User: The target is a DUF6438 domain-containing protein from Bacteroidota, or possibly one domain of it.

Target sequence: MKALIILCGTLIFAACHSKKNINQTDVSTENIFFTIERTPCYGTCENYKLIIYTNGYCIYEGKNFVEKIGKYESVMDAGKIELIEKKATEINYFSLENSYNHPGITDIPATITELNVNGKNKKIENRYQAPQELKEFELFVEGIMNELPWKKCKE

My starting design, a 65-residue minibinder: QDEFKKLFYKYYPEFLIENGPELYELFKKEHPDIKEKYDSSEFRRYQRRYYFRYFREYFLKKLNQ

Where is the site?

Model: It lies in target loops: C41 to C45, H102 to P109, and R127 to Q129. The binder faces them with two helices. All structures and effects here are computed predictions, not measurements.

User: Binder Y38 sits in a loop, with no steady target contact. Does Y38->E leave predicted binding unchanged?

Model: Yes, essentially, so the starting design stays the reference. E38 makes no lasting contact either. Binder Y12 loses its hydrogen bond to target D107, and binder R44 its packing on target T106, at no evident cost.

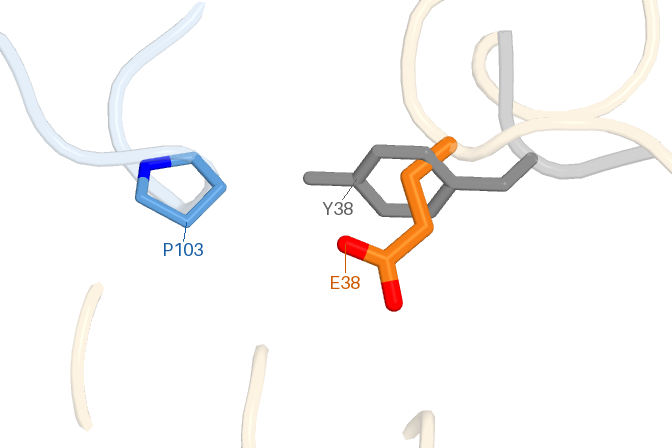
Y38->E near target P103, with the old side chain gray, the new one orange and the target blue. These views use one predicted model apiece and draw its polar contacts as dashes; only those that persist from model to model count as bonds in the text.

User: Binder F4, in helix 1, also lacks a steady contact. Would ordering F4->L give me a better binder?

Model: No, an equivalent one is predicted, and the reference stands. L4 stays off the target too. The bond from binder Y12 to target D107 again disappears, which suggests it contributes little.

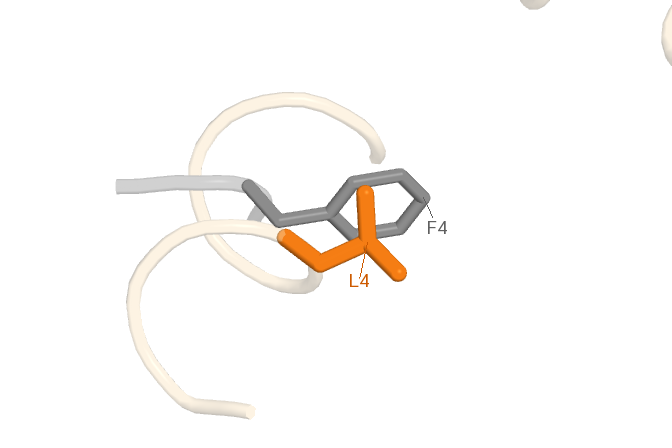
F4->L, with no target residue close enough to draw.

User: Binder P13, in helix 1, only grazes target I108. Does modelled binding survive P13->H intact?

Model: Yes, and it improves, making this mutant the reference. H13 packs against target C41 and I108 and hydrogen-bonds to the backbone of Y42 and D107. Its ring probably helps by bridging two loops, which seems to outweigh the packing lost between binder F8 and target Y42, and between binder Y51 and target G104.

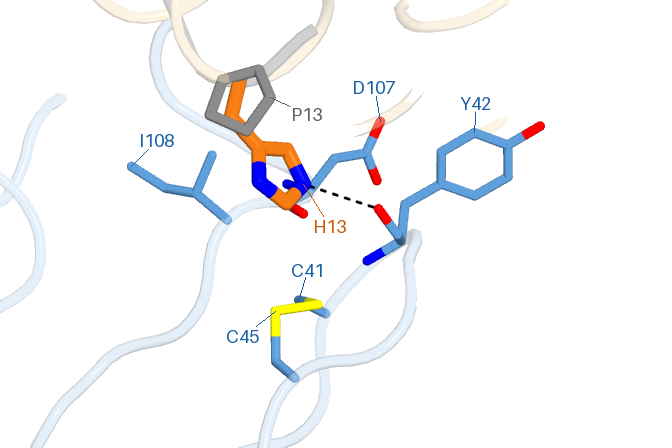
P13->H with target C41, Y42, C45, D107 and I108.

User: Binder R48, in helix 2, rests on target Y42 and forms a salt bridge with D107. So if I introduce R48->E, does binding go down?

Model: Yes, it is predicted to drop, so R48 stays. E48 puts a negative charge beside target D107, likely turning attraction into repulsion. Binder F52 also leaves target Y42, and renewed packing by binder F8 and Y51 does not compensate.

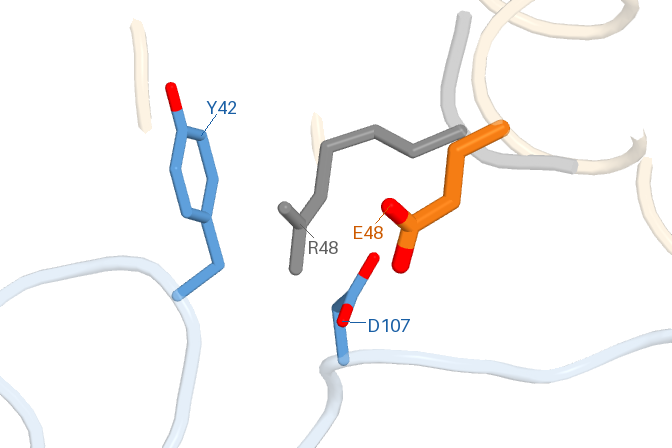
R48->E with target Y42 and D107.

User: Binder Y9, in helix 1, lies against target Y42, G43 and T44. Does Y9->P leave binding unchanged?

Model: No, computed binding goes down, and Y9 is kept. P9 reaches only target G43, although binder F8 returns to target Y42. Proline probably cannot cover this loop as the broad aromatic ring does, and it may also strain the helix.

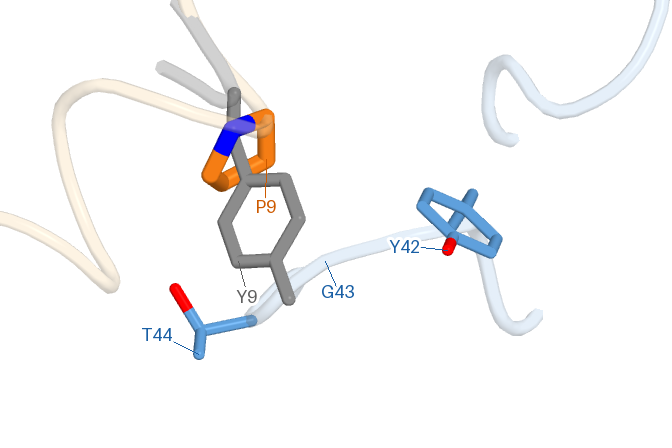
Y9->P with target Y42, G43 and T44.

User: Binder Q47, in helix 2, hydrogen-bonds to the backbone of target P103. Would ordering Q47->L give me a better binder than I have now?

Model: No, a far worse one is predicted, so the reference holds. The mutant has no reliable bound arrangement from which to read contacts. Leucine's side chain cannot hydrogen-bond, so it may be a poor neighbour for exposed target backbone.

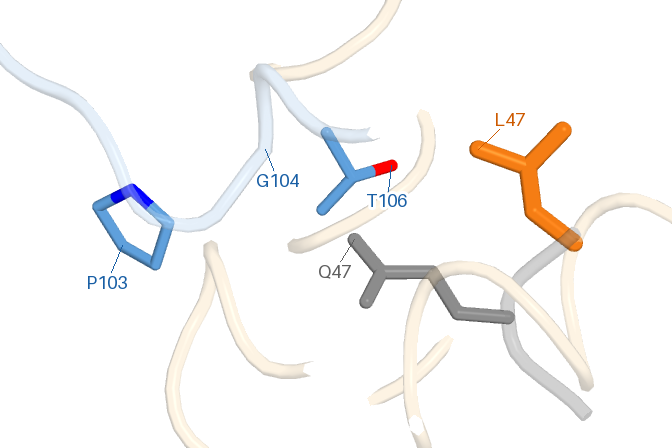
Q47->L laid onto the reference pose, with target P103, G104 and T106.

User: Does binding survive Q47->V intact, with a smaller residue replacing that same backbone-bonding glutamine?

Model: No, it weakens sharply in the prediction, again without a trustworthy placement, and Q47 stays. Since both nonpolar sizes fare badly, lost polarity is a likelier explanation than bulk.

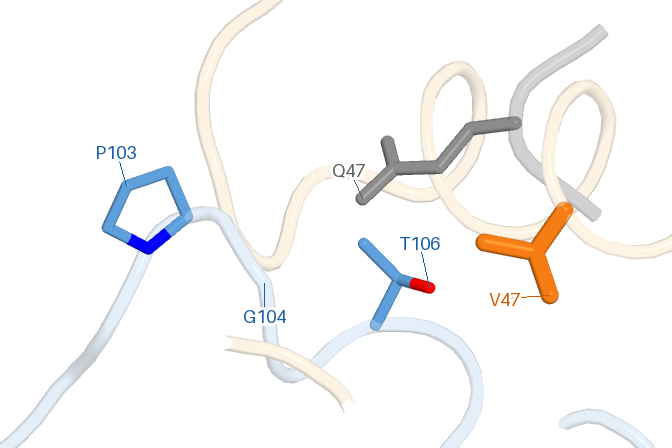
Q47->V laid onto the reference pose, with target P103, G104 and T106.

User: Binder D39 is a loop residue with no lasting hold on the target. If I introduce D39->G, does binding go down?

Model: No, it is expected to hold steady, and the reference is unchanged. G39 has no regular contact either, so the interface seems indifferent to losing this charge.

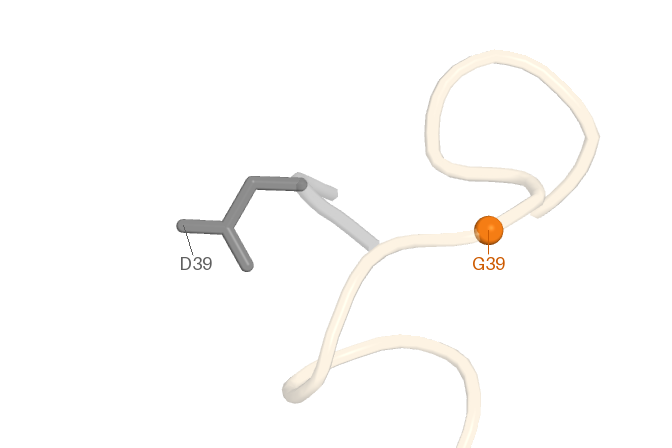
D39->G, with the old binder laid onto the new pose and no target residue near enough to draw.

User: Binder I17, in helix 1, packs against target I108. Does I17->L leave binding unchanged?

Model: No, predicted binding goes up, and the reference now carries P13->H + I17->L. L17 keeps target I108 and adds Y128. Leucine branches farther from the backbone than isoleucine, which probably lets it span both hydrophobic side chains.

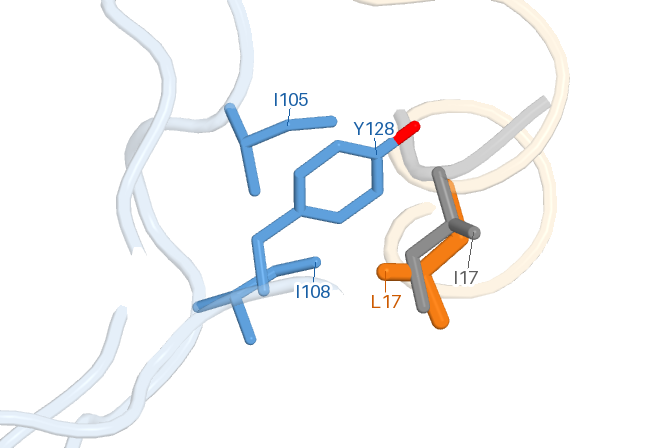
I17->L with target I105, I108 and Y128.

User: Binder P21, in helix 1, nestles against target H102, I105 and Y128. Would ordering P21->V get me a better binder?

Model: No, it is modelled as equivalent and is not carried forward. V21 touches the same residues, apparently trading one small nonpolar surface for another.

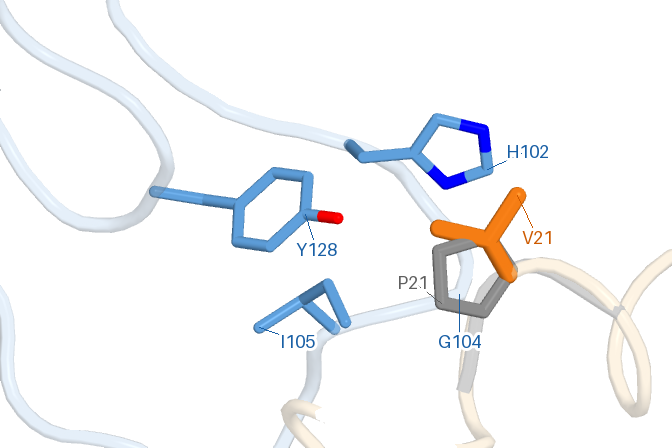
P21->V with target H102, G104, I105 and Y128.

User: Binder H13 now packs on target C41 and I108 and bonds to the backbone of Y42. Does binding survive H13->S intact?

Model: No, it is predicted to weaken, so H13 remains. S13 merely brushes target I108, and binder R44 slips off target T106. Serine is polar but, like the original proline, probably too short to bridge the loops.

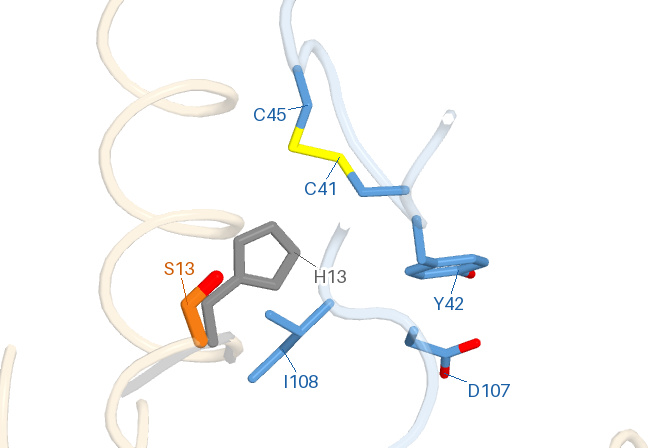
H13->S with target C41, Y42, C45, D107 and I108.

User: Back at binder P21, against target H102, I105 and Y128: if I introduce P21->I, does binding go down?

Model: No, computed binding holds steady, and the reference keeps proline. I21 has the same partners, so extra hydrophobic bulk appears to add nothing here.

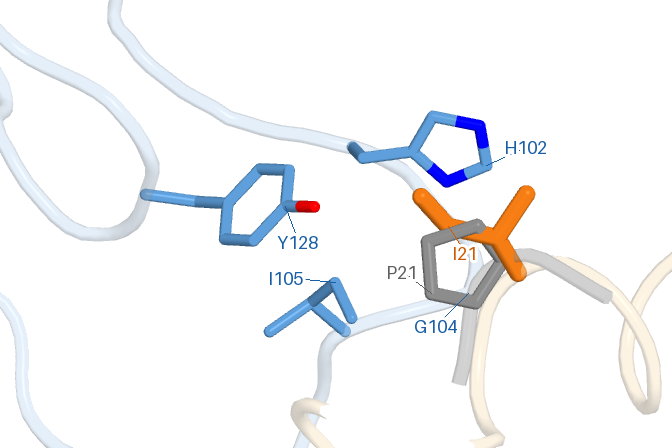
P21->I with target H102, G104, I105 and Y128.

User: Does P21->D, putting an acid against those same target residues, leave binding unchanged?

Model: No, modelled binding rises, and this mutant becomes the reference. D21 hydrogen-bonds to target H102 and Y128, and also engages Y128 through packing and a backbone hydrogen bond. It likely satisfies polar groups that the nonpolar side chains could only lean on.

Elsewhere, binder H13 regains its bond to the backbone of target D107, binder L16 adds packing on target I105, and binder Y24 on target H102. Binder Q47 loses its bond to target P103, so that particular bond cannot be the whole reason glutamine matters.

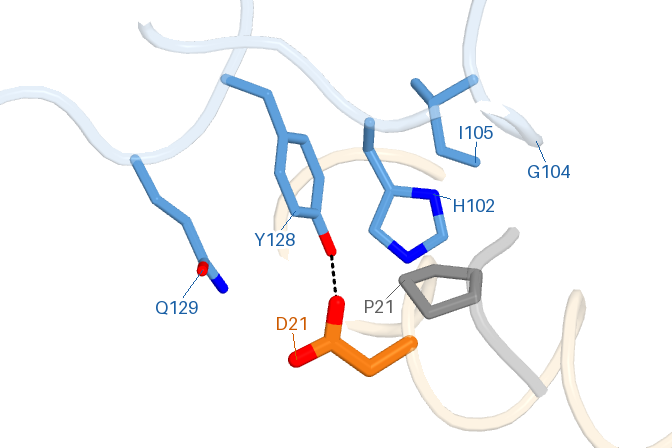
P21->D with target H102, G104, I105, Y128 and Q129.

User: Binder L16, in helix 1, sits on target I105 and I108. Would ordering L16->R give me a better binder?

Model: No, a much worse one is expected, and L16 is retained. The prediction cannot settle on how this mutant docks. Plausibly, a long, charged side chain is costly to bury against two isoleucines.

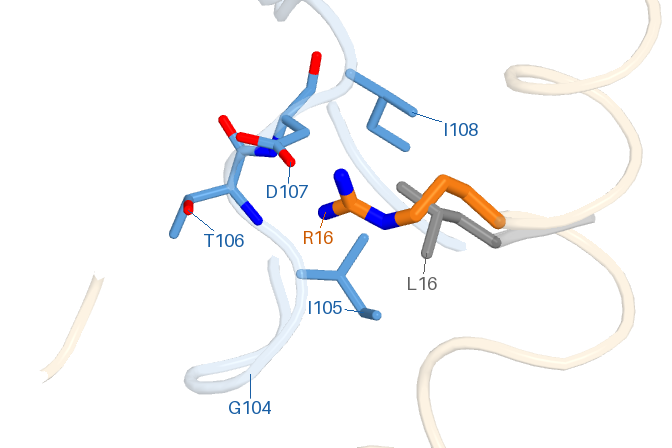
L16->R laid onto the reference pose, with target G104, I105, T106, D107 and I108.

User: Binder D21 hydrogen-bonds to target H102 and Y128 and packs on Y128. Does binding survive D21->S intact?

Model: Yes, about intact in the prediction, though the reference keeps D21. S21 bonds to and packs on target H102 but gives up Y128. Binder Q47 gains a bond to the backbone of target G104, while binder L16 loses target I105. Since serine matches aspartate, their shared hydrogen bond to H102 may matter more than charge.

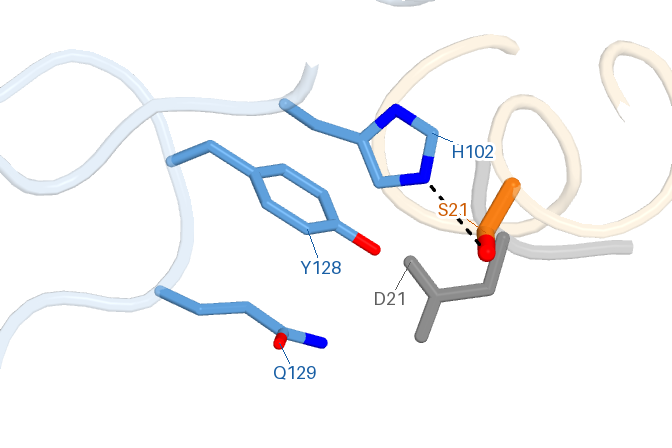
D21->S with target H102, Y128 and Q129.

User: Binder G20, in helix 1, lightly touches target H102, I105 and Y128. So if I introduce G20->W, does binding go down?

Model: Yes, predicted binding drops steeply, and G20 stays. W20 hydrogen-bonds to target H102 and packs on H102, G104, I105 and Y128. However, binder L16 loses target I105, and binder D21 loses its bond to H102 and its backbone bond to Y128. The large ring probably crowds out its neighbours, so new contacts need not mean a better fit.

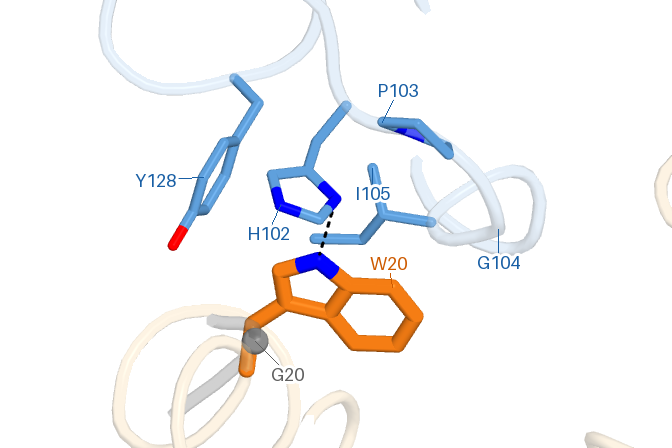
G20->W with target H102, P103, G104, I105 and Y128.

User: Which design comes out best overall?

Model: The one carrying P13->H + I17->L + P21->D. It is predicted to bind far better than the start, with a confidently modelled interface.

Its sequence: QDEFKKLFYKYYHEFLLENGDELYELFKKEHPDIKEKYDSSEFRRYQRRYYFRYFREYFLKKLNQ

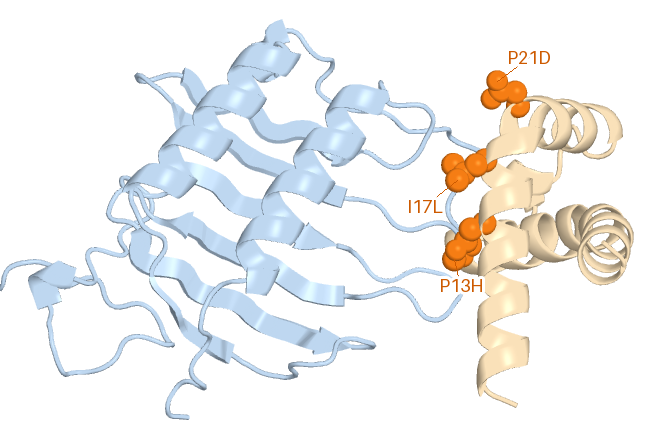
The whole final complex, target pale blue and binder pale orange, with side chains that differ from the start as orange spheres.

User: What does this target want from a binder?

Model: On binder helix 1, the predictions favor an aromatic Y9 over target Y42 to T44, and H13 reaching the backbone of target Y42 and D107. They favor leucines at 16 and 17 against the hydrophobic patch of target I105, I108 and Y128, a tiny residue at 20, and aspartate or serine at 21 to hydrogen-bond with target H102.

On helix 2, they favor polar Q47 beside target P103 and G104, and positive R48 opposite target D107. Binder Y12, Y24, R44, Y51 and F52 also contact the target, but no substitution tests them.

They disfavor proline at binder position 9, short side chains at 13, arginine at 16, bulk at 20, nonpolar residues at 47 and an acid at 48. The substitutions at 4, 38 and 39, off the interface, make little predicted difference.